Client: The target is the sulfur carrier protein ThiS from Pseudomonadota: MHISVNGQLTELNGSAKKTPRLDRVLVDLGYRDRKVAVAVNETFVPRAAWADRLIESGDRLDVVAPIQGG

The starting antibody Fv, numbered sequentially along each chain, is: VH: QITLKESGPTLVKPTQTLTLTCTFSGFSFSNVLIQVSWIRQPPGKALEWLASINSKLGKDNNPSLKSRLTVTKDTSKNQVVLTMTNMDPVDTATYYCARIDNGISDYGAIDIWGQGTLVTVSS VL: DIQMTQSPSSLSTSVGDRVTITCRASQDIKKVLAWYQQKPGKAPKLLIYAASSLQSGVASRFSGSGSGTDFTFTISSLQPEDVATYFCQQMYIYPFTFGQGTKLEIK

Consultant: All structures and binding effects discussed here are computed predictions, not experimental measurements.

Client: What happens with heavy p.Asp106Ala, light p.Lys30Tyr and light p.Val32Asp?

Consultant: This candidate is predicted to bind worse, so the starting design remains the parent sequence. In CDR-H3, alanine cannot keep the salt bridge from heavy Asp106 to target Arg47. The original CDR-L1 residues only graze target Asp52 and Ala48. The candidate has no reliable pose, and no single edit can be blamed.

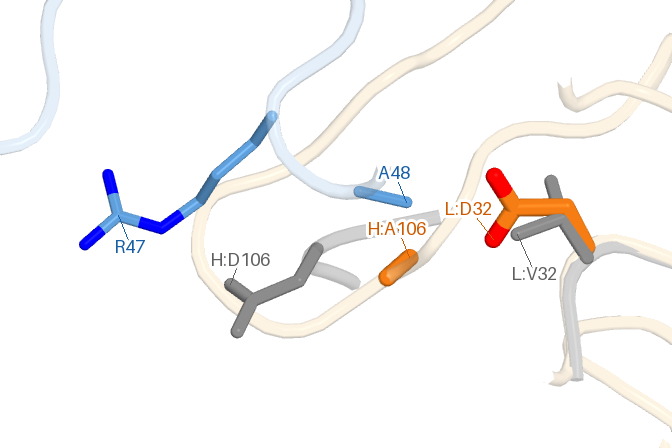
Heavy p.Asp106Ala and light p.Val32Asp are overlaid on the parent pose, with old side chains gray, new ones orange, and target Arg47 and Ala48 blue. Each close-up shows one of several predicted models, with close polar atoms joined by dashes; the description keeps to bonds found in a majority of the models.

Client: What about heavy p.Val32Tyr, p.Asn54Tyr and p.Asp60Ala?

Consultant: The calculation disfavors them, and they are dropped. Heavy Val32 in CDR-H1 rests against target Ala37, Val64 and Pro66, while heavy Asn54 and Asp60 in CDR-H2 skim the surface around target Phe44. The tyrosines may be too bulky, but their placement is uncertain.

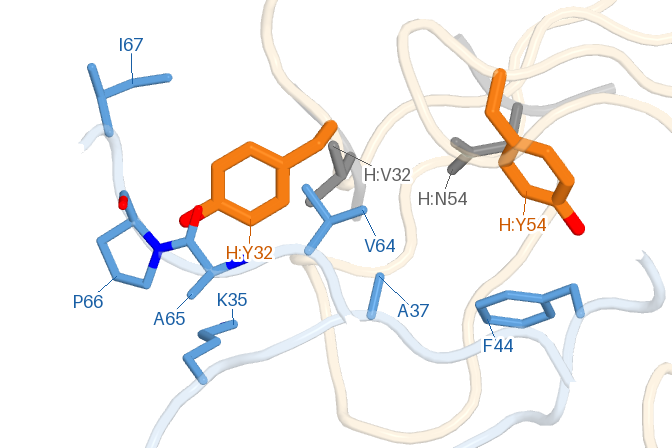
Heavy p.Val32Tyr and p.Asn54Tyr are shown with target Ala37, Phe44, Val64 and Pro66.

Client: And heavy p.Ser55Asp with p.Asp106Gly?

Consultant: The pair is predicted to be neutral, so the parent sequence stays. Heavy position 55 makes no steady contact either way. Glycine gives up the salt bridge to target Arg47 and a backbone hydrogen bond to Ala48, and heavy Gly103 loses its bond to target Lys35. New hydrogen bonds from heavy Asp60 to target Thr43 and the Phe44 backbone may compensate.

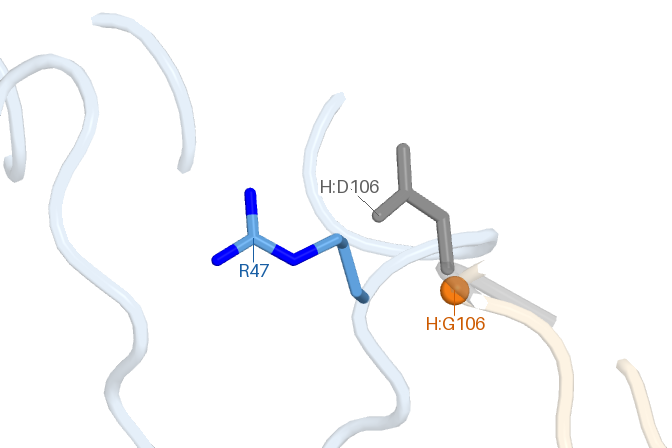
Heavy p.Asp106Gly is shown with target Arg47.

Client: How do heavy p.Leu33Phe and p.Asn102Phe fare?

Consultant: They are predicted to strengthen binding, and both enter the parent sequence. Heavy Phe33 in CDR-H1 keeps leucine's contacts with target Lys35, Ala37 and Pro66 and adds Val36. Heavy Phe102 in CDR-H3 reaches beyond target Phe44 to Pro46. The rings plausibly cover this largely nonpolar surface more fully.

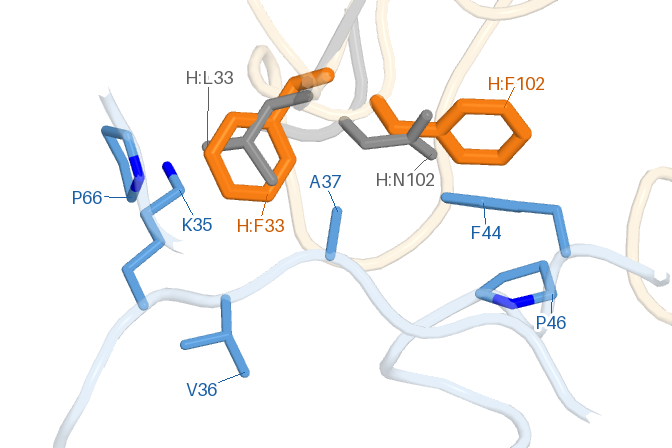
Heavy p.Leu33Phe and p.Asn102Phe appear with target Lys35, Val36, Ala37, Phe44, Pro46 and Pro66.

Client: What about heavy p.Leu57Ile with p.Phe102Asp?

Consultant: That combination is predicted to be deleterious and is not kept. Heavy Leu57 in CDR-H2 lies across target Phe44 and the strands bearing Ala37 to Ala39, Asp62 and Val64. Isoleucine's branching may fit poorly, or aspartate may be costly to bury beside Phe44. There is no dependable pose to help decide.

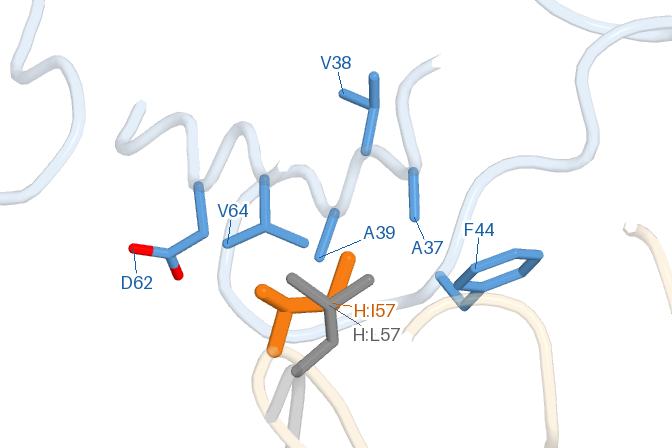
Heavy p.Leu57Ile is shown with target Ala37, Val38, Ala39, Phe44, Asp62 and Val64.

Client: And heavy p.Phe33Leu with p.Asp106Phe?

Consultant: Predicted binding is worse, so neither is retained. Heavy Leu33 holds only target Pro66, letting go of Lys35, Val36 and Ala37. Heavy Phe106 leans on target Arg47 and Ala48 without a salt bridge, and heavy Asp60 loses its hydrogen bond to target Thr43. Thinner packing at heavy position 33 is one plausible cause.

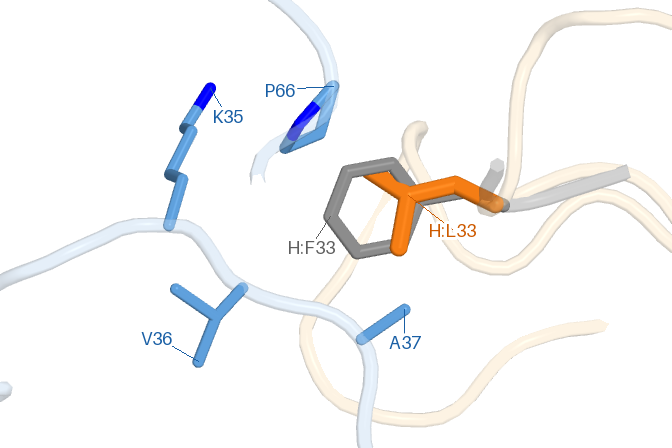
Heavy p.Phe33Leu appears with target Lys35, Val36, Ala37 and Pro66.

Client: Suppose those positions take heavy p.Phe33Ile and p.Asp106Lys?

Consultant: This is disfavored by the calculation too, and the parent sequence stands. The new contacts are uncertain, but isoleucine removes the aromatic ring, and lysine could repel target Arg47 where aspartate attracts it.

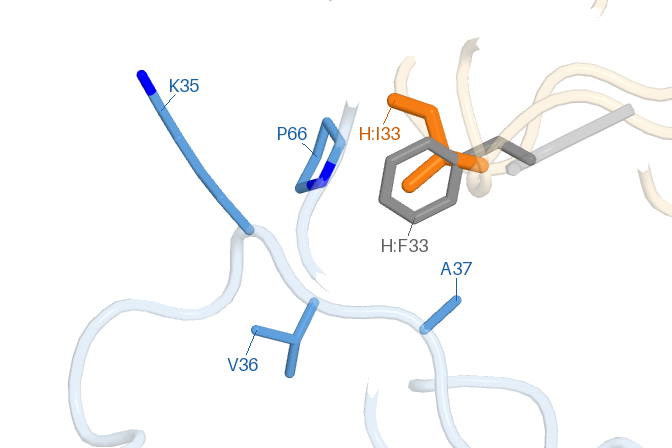
Heavy p.Phe33Ile is drawn with target Lys35, Val36, Ala37 and Pro66.

Client: What comes of heavy p.Phe33Glu, heavy p.Asp60His and light p.Tyr92Asn?

Consultant: They are predicted to weaken binding greatly and are discarded. Glutamate puts charge into a mostly nonpolar site. The other edits replace hydrogen-bonding partners of the target: heavy Asp60 for Thr43, and light Tyr92, in CDR-L3, for Asp52. Several patches may suffer at once, although no trustworthy pose emerges.

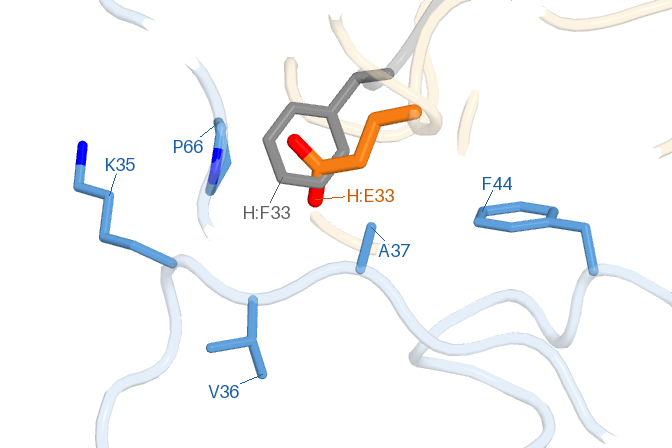
Heavy p.Phe33Glu is shown with target Lys35, Val36, Ala37, Phe44 and Pro66.

Client: What does heavy p.Phe102Asn do alone?

Consultant: It is predicted to be neutral, and heavy Phe102 stays. Asparagine retains target Phe44 but loses Pro46, while heavy Gln35 regains contact with target Phe44. This suggests that heavy Phe33 supplies most of the benefit of the paired phenylalanines.

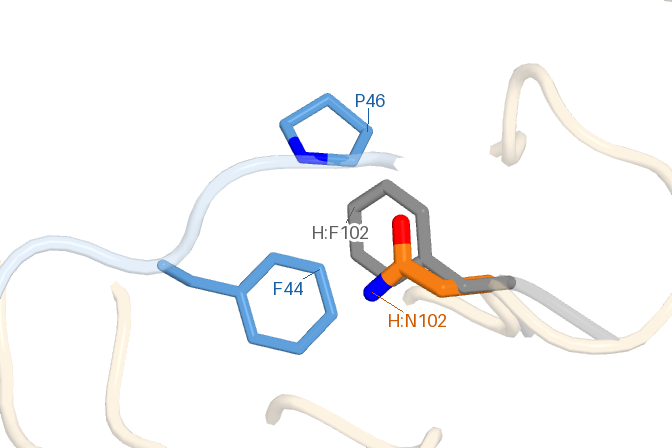
Heavy p.Phe102Asn appears with target Phe44 and Pro46.

Client: How about heavy p.Val32Pro with light p.Tyr92Phe?

Consultant: This candidate is predicted to bind better and becomes the parent sequence. Heavy Pro32 keeps target Ala37 and Val64 and picks up Pro66. Light Phe92 forfeits the hydrogen bond to target Asp52 but still touches it and Ala49, adding Ala48. Both extend nonpolar contact, so either could be responsible.

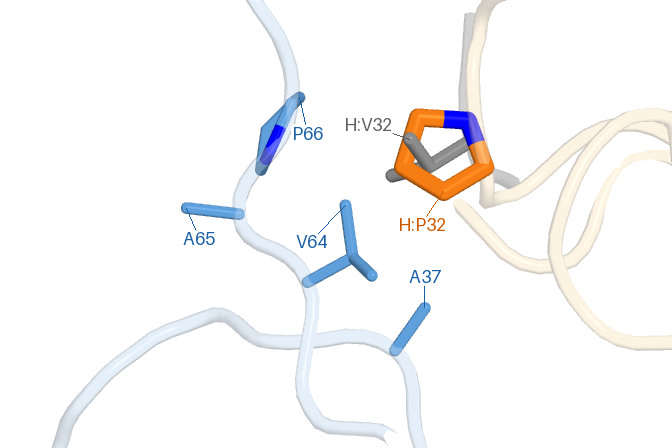
Heavy p.Val32Pro is drawn with target Ala37, Val64, Ala65 and Pro66.

Client: And heavy p.Lys59Tyr with light p.Lys30His and light p.Tyr94Asn?

Consultant: The set is predicted to be deleterious and is left behind. Light position 30 trades a salt bridge with target Asp52 for a hydrogen bond. Target Thr43 loses both the packing of light Tyr94 and its bond to heavy Asp60. These losses probably matter more than heavy position 59, which only brushes target Glu42 before and after.

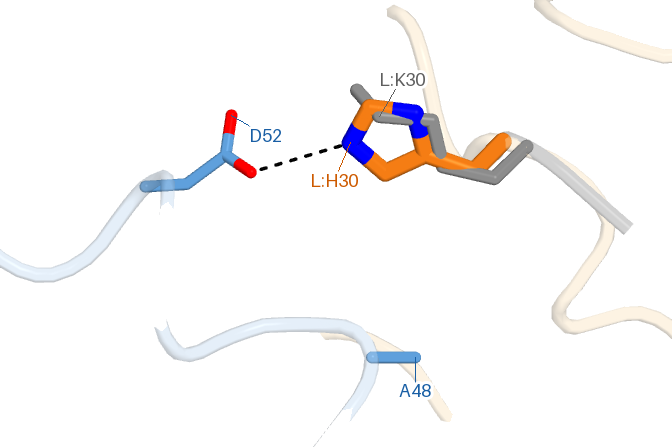
Light p.Lys30His is shown with target Ala48 and Asp52.

Client: What about heavy p.Phe102Asp with p.Ile104Glu?

Consultant: The calculation strongly disfavors them, so nothing carries forward. Heavy Phe102 covers target Phe44 and Pro46, whereas heavy Ile104 has no stable contact. The candidate cannot be placed reliably. Since asparagine is tolerated at heavy position 102, burying a charge seems a likelier problem than losing the ring, though the glutamate may contribute.

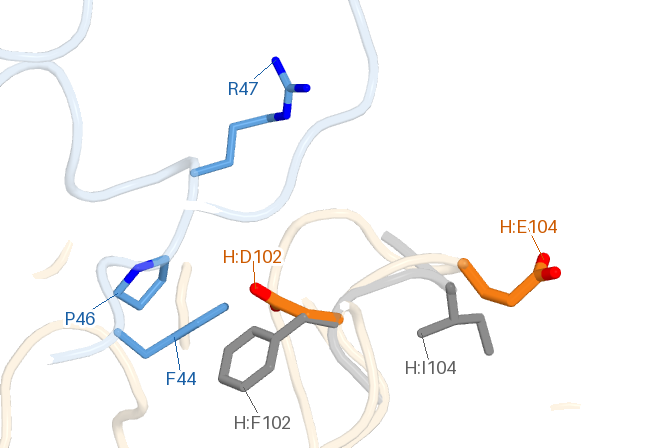
Heavy p.Phe102Asp and p.Ile104Glu appear with target Phe44, Pro46 and Arg47.

Client: What does heavy p.Asp106Gly do by itself?

Consultant: It is predicted to be beneficial and joins the parent sequence. The salt bridge to target Arg47 and backbone bond to Ala48 give way to glancing contact. Heavy Lys59 gains a backbone hydrogen bond with target Glu42, and heavy Ile104 replaces heavy Phe33 and Gly103 against target Lys35. Glycine may let the loop settle differently. Its earlier neutral showing involves another parent and a companion edit, so context appears to matter.

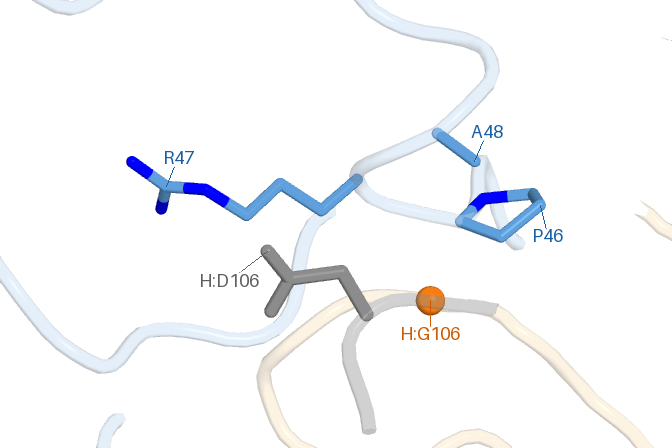
Heavy p.Asp106Gly is drawn with target Pro46, Arg47 and Ala48.

Client: And heavy p.Ile104Ser with light p.Val32Met?

Consultant: Predicted binding is essentially unchanged, and neither is adopted. Serine keeps contact with target Lys35 and adds a backbone hydrogen bond to Arg47. Methionine reaches target Pro46, Ala48 and Ala49. These gains may be offset as light Phe92 leaves target Ala48 and heavy Lys59 loses its bond to target Glu42.

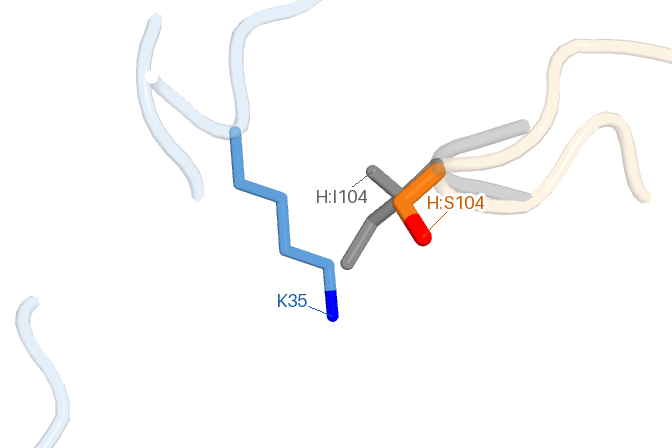
Heavy p.Ile104Ser is shown with target Lys35.

Client: How do heavy p.Asp60Glu, heavy p.Gly103Asp and light p.Val32Ala fare?

Consultant: They are favored by the calculation, and all are kept. Heavy Glu60 preserves the hydrogen bond to target Thr43. Heavy Asp103 forms a salt bridge with target Lys35 where glycine has no steady contact, while light Ala32 loses a faint touch on target Ala48. Heavy Phe33 also regains target Lys35, and light Tyr94 reaches target Phe44. The salt bridge is an appealing explanation, but no candidate isolates it.

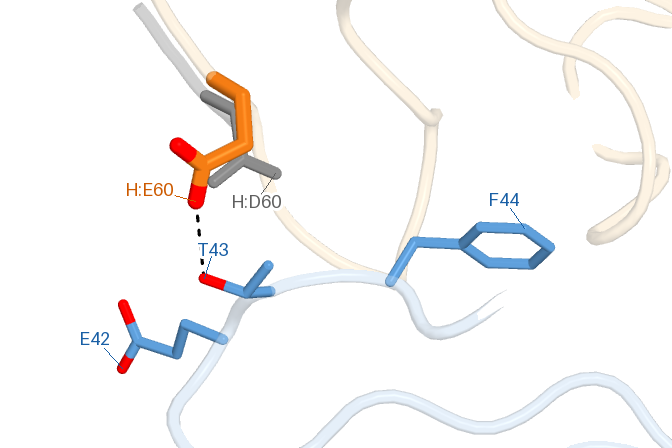
Heavy p.Asp60Glu appears with target Glu42, Thr43 and Phe44.

Client: Which design is best overall?

Consultant: That last candidate, which is predicted to bind far better than the start. It carries heavy p.Val32Pro, p.Leu33Phe, p.Asp60Glu, p.Asn102Phe, p.Gly103Asp and p.Asp106Gly, with light p.Val32Ala and p.Tyr92Phe: VH: QITLKESGPTLVKPTQTLTLTCTFSGFSFSNPFIQVSWIRQPPGKALEWLASINSKLGKENNPSLKSRLTVTKDTSKNQVVLTMTNMDPVDTATYYCARIDFDISGYGAIDIWGQGTLVTVSS VL: DIQMTQSPSSLSTSVGDRVTITCRASQDIKKALAWYQQKPGKAPKLLIYAASSLQSGVASRFSGSGSGTDFTFTISSLQPEDVATYFCQQMFIYPFTFGQGTKLEIK

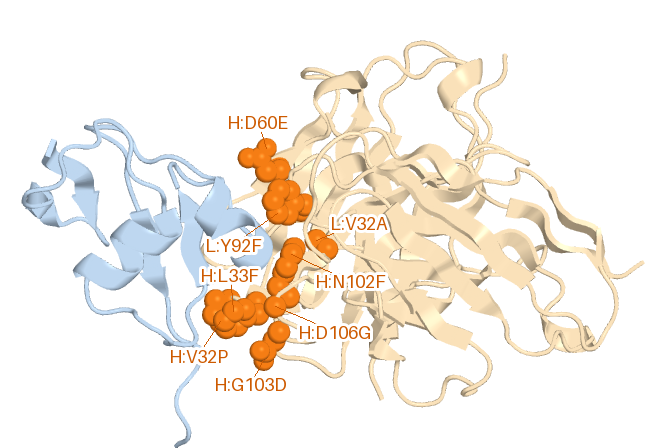
The final complex shows the target in pale blue and the binder in pale orange, with side chains that differ from the start as orange spheres.

Client: What does this target want from a binder?

Consultant: The predictions favor a nonpolar core: heavy Pro32, Phe33 and Leu57 over the patch around target Ala37, Val64 and Pro66, with the clearest support for the ring at heavy position 33. Heavy position 102 accepts phenylalanine or asparagine against target Phe44. Aromatic light Phe92 and Tyr94 cover target Ala48 and Ala49, and Thr43 and Phe44, respectively.

Around that core, the favored design pairs heavy Asp103 with target Lys35, light Lys30 with target Asp52, and an acidic heavy residue 60 with target Thr43. The salt bridge to target Arg47 appears dispensable, and glycine can be preferable at heavy position 106. The predictions argue against acidic residues at heavy positions 33 and 102, smaller side chains at heavy position 33, and asparagine replacing the light-chain aromatics, although these warnings all rest on combined edits.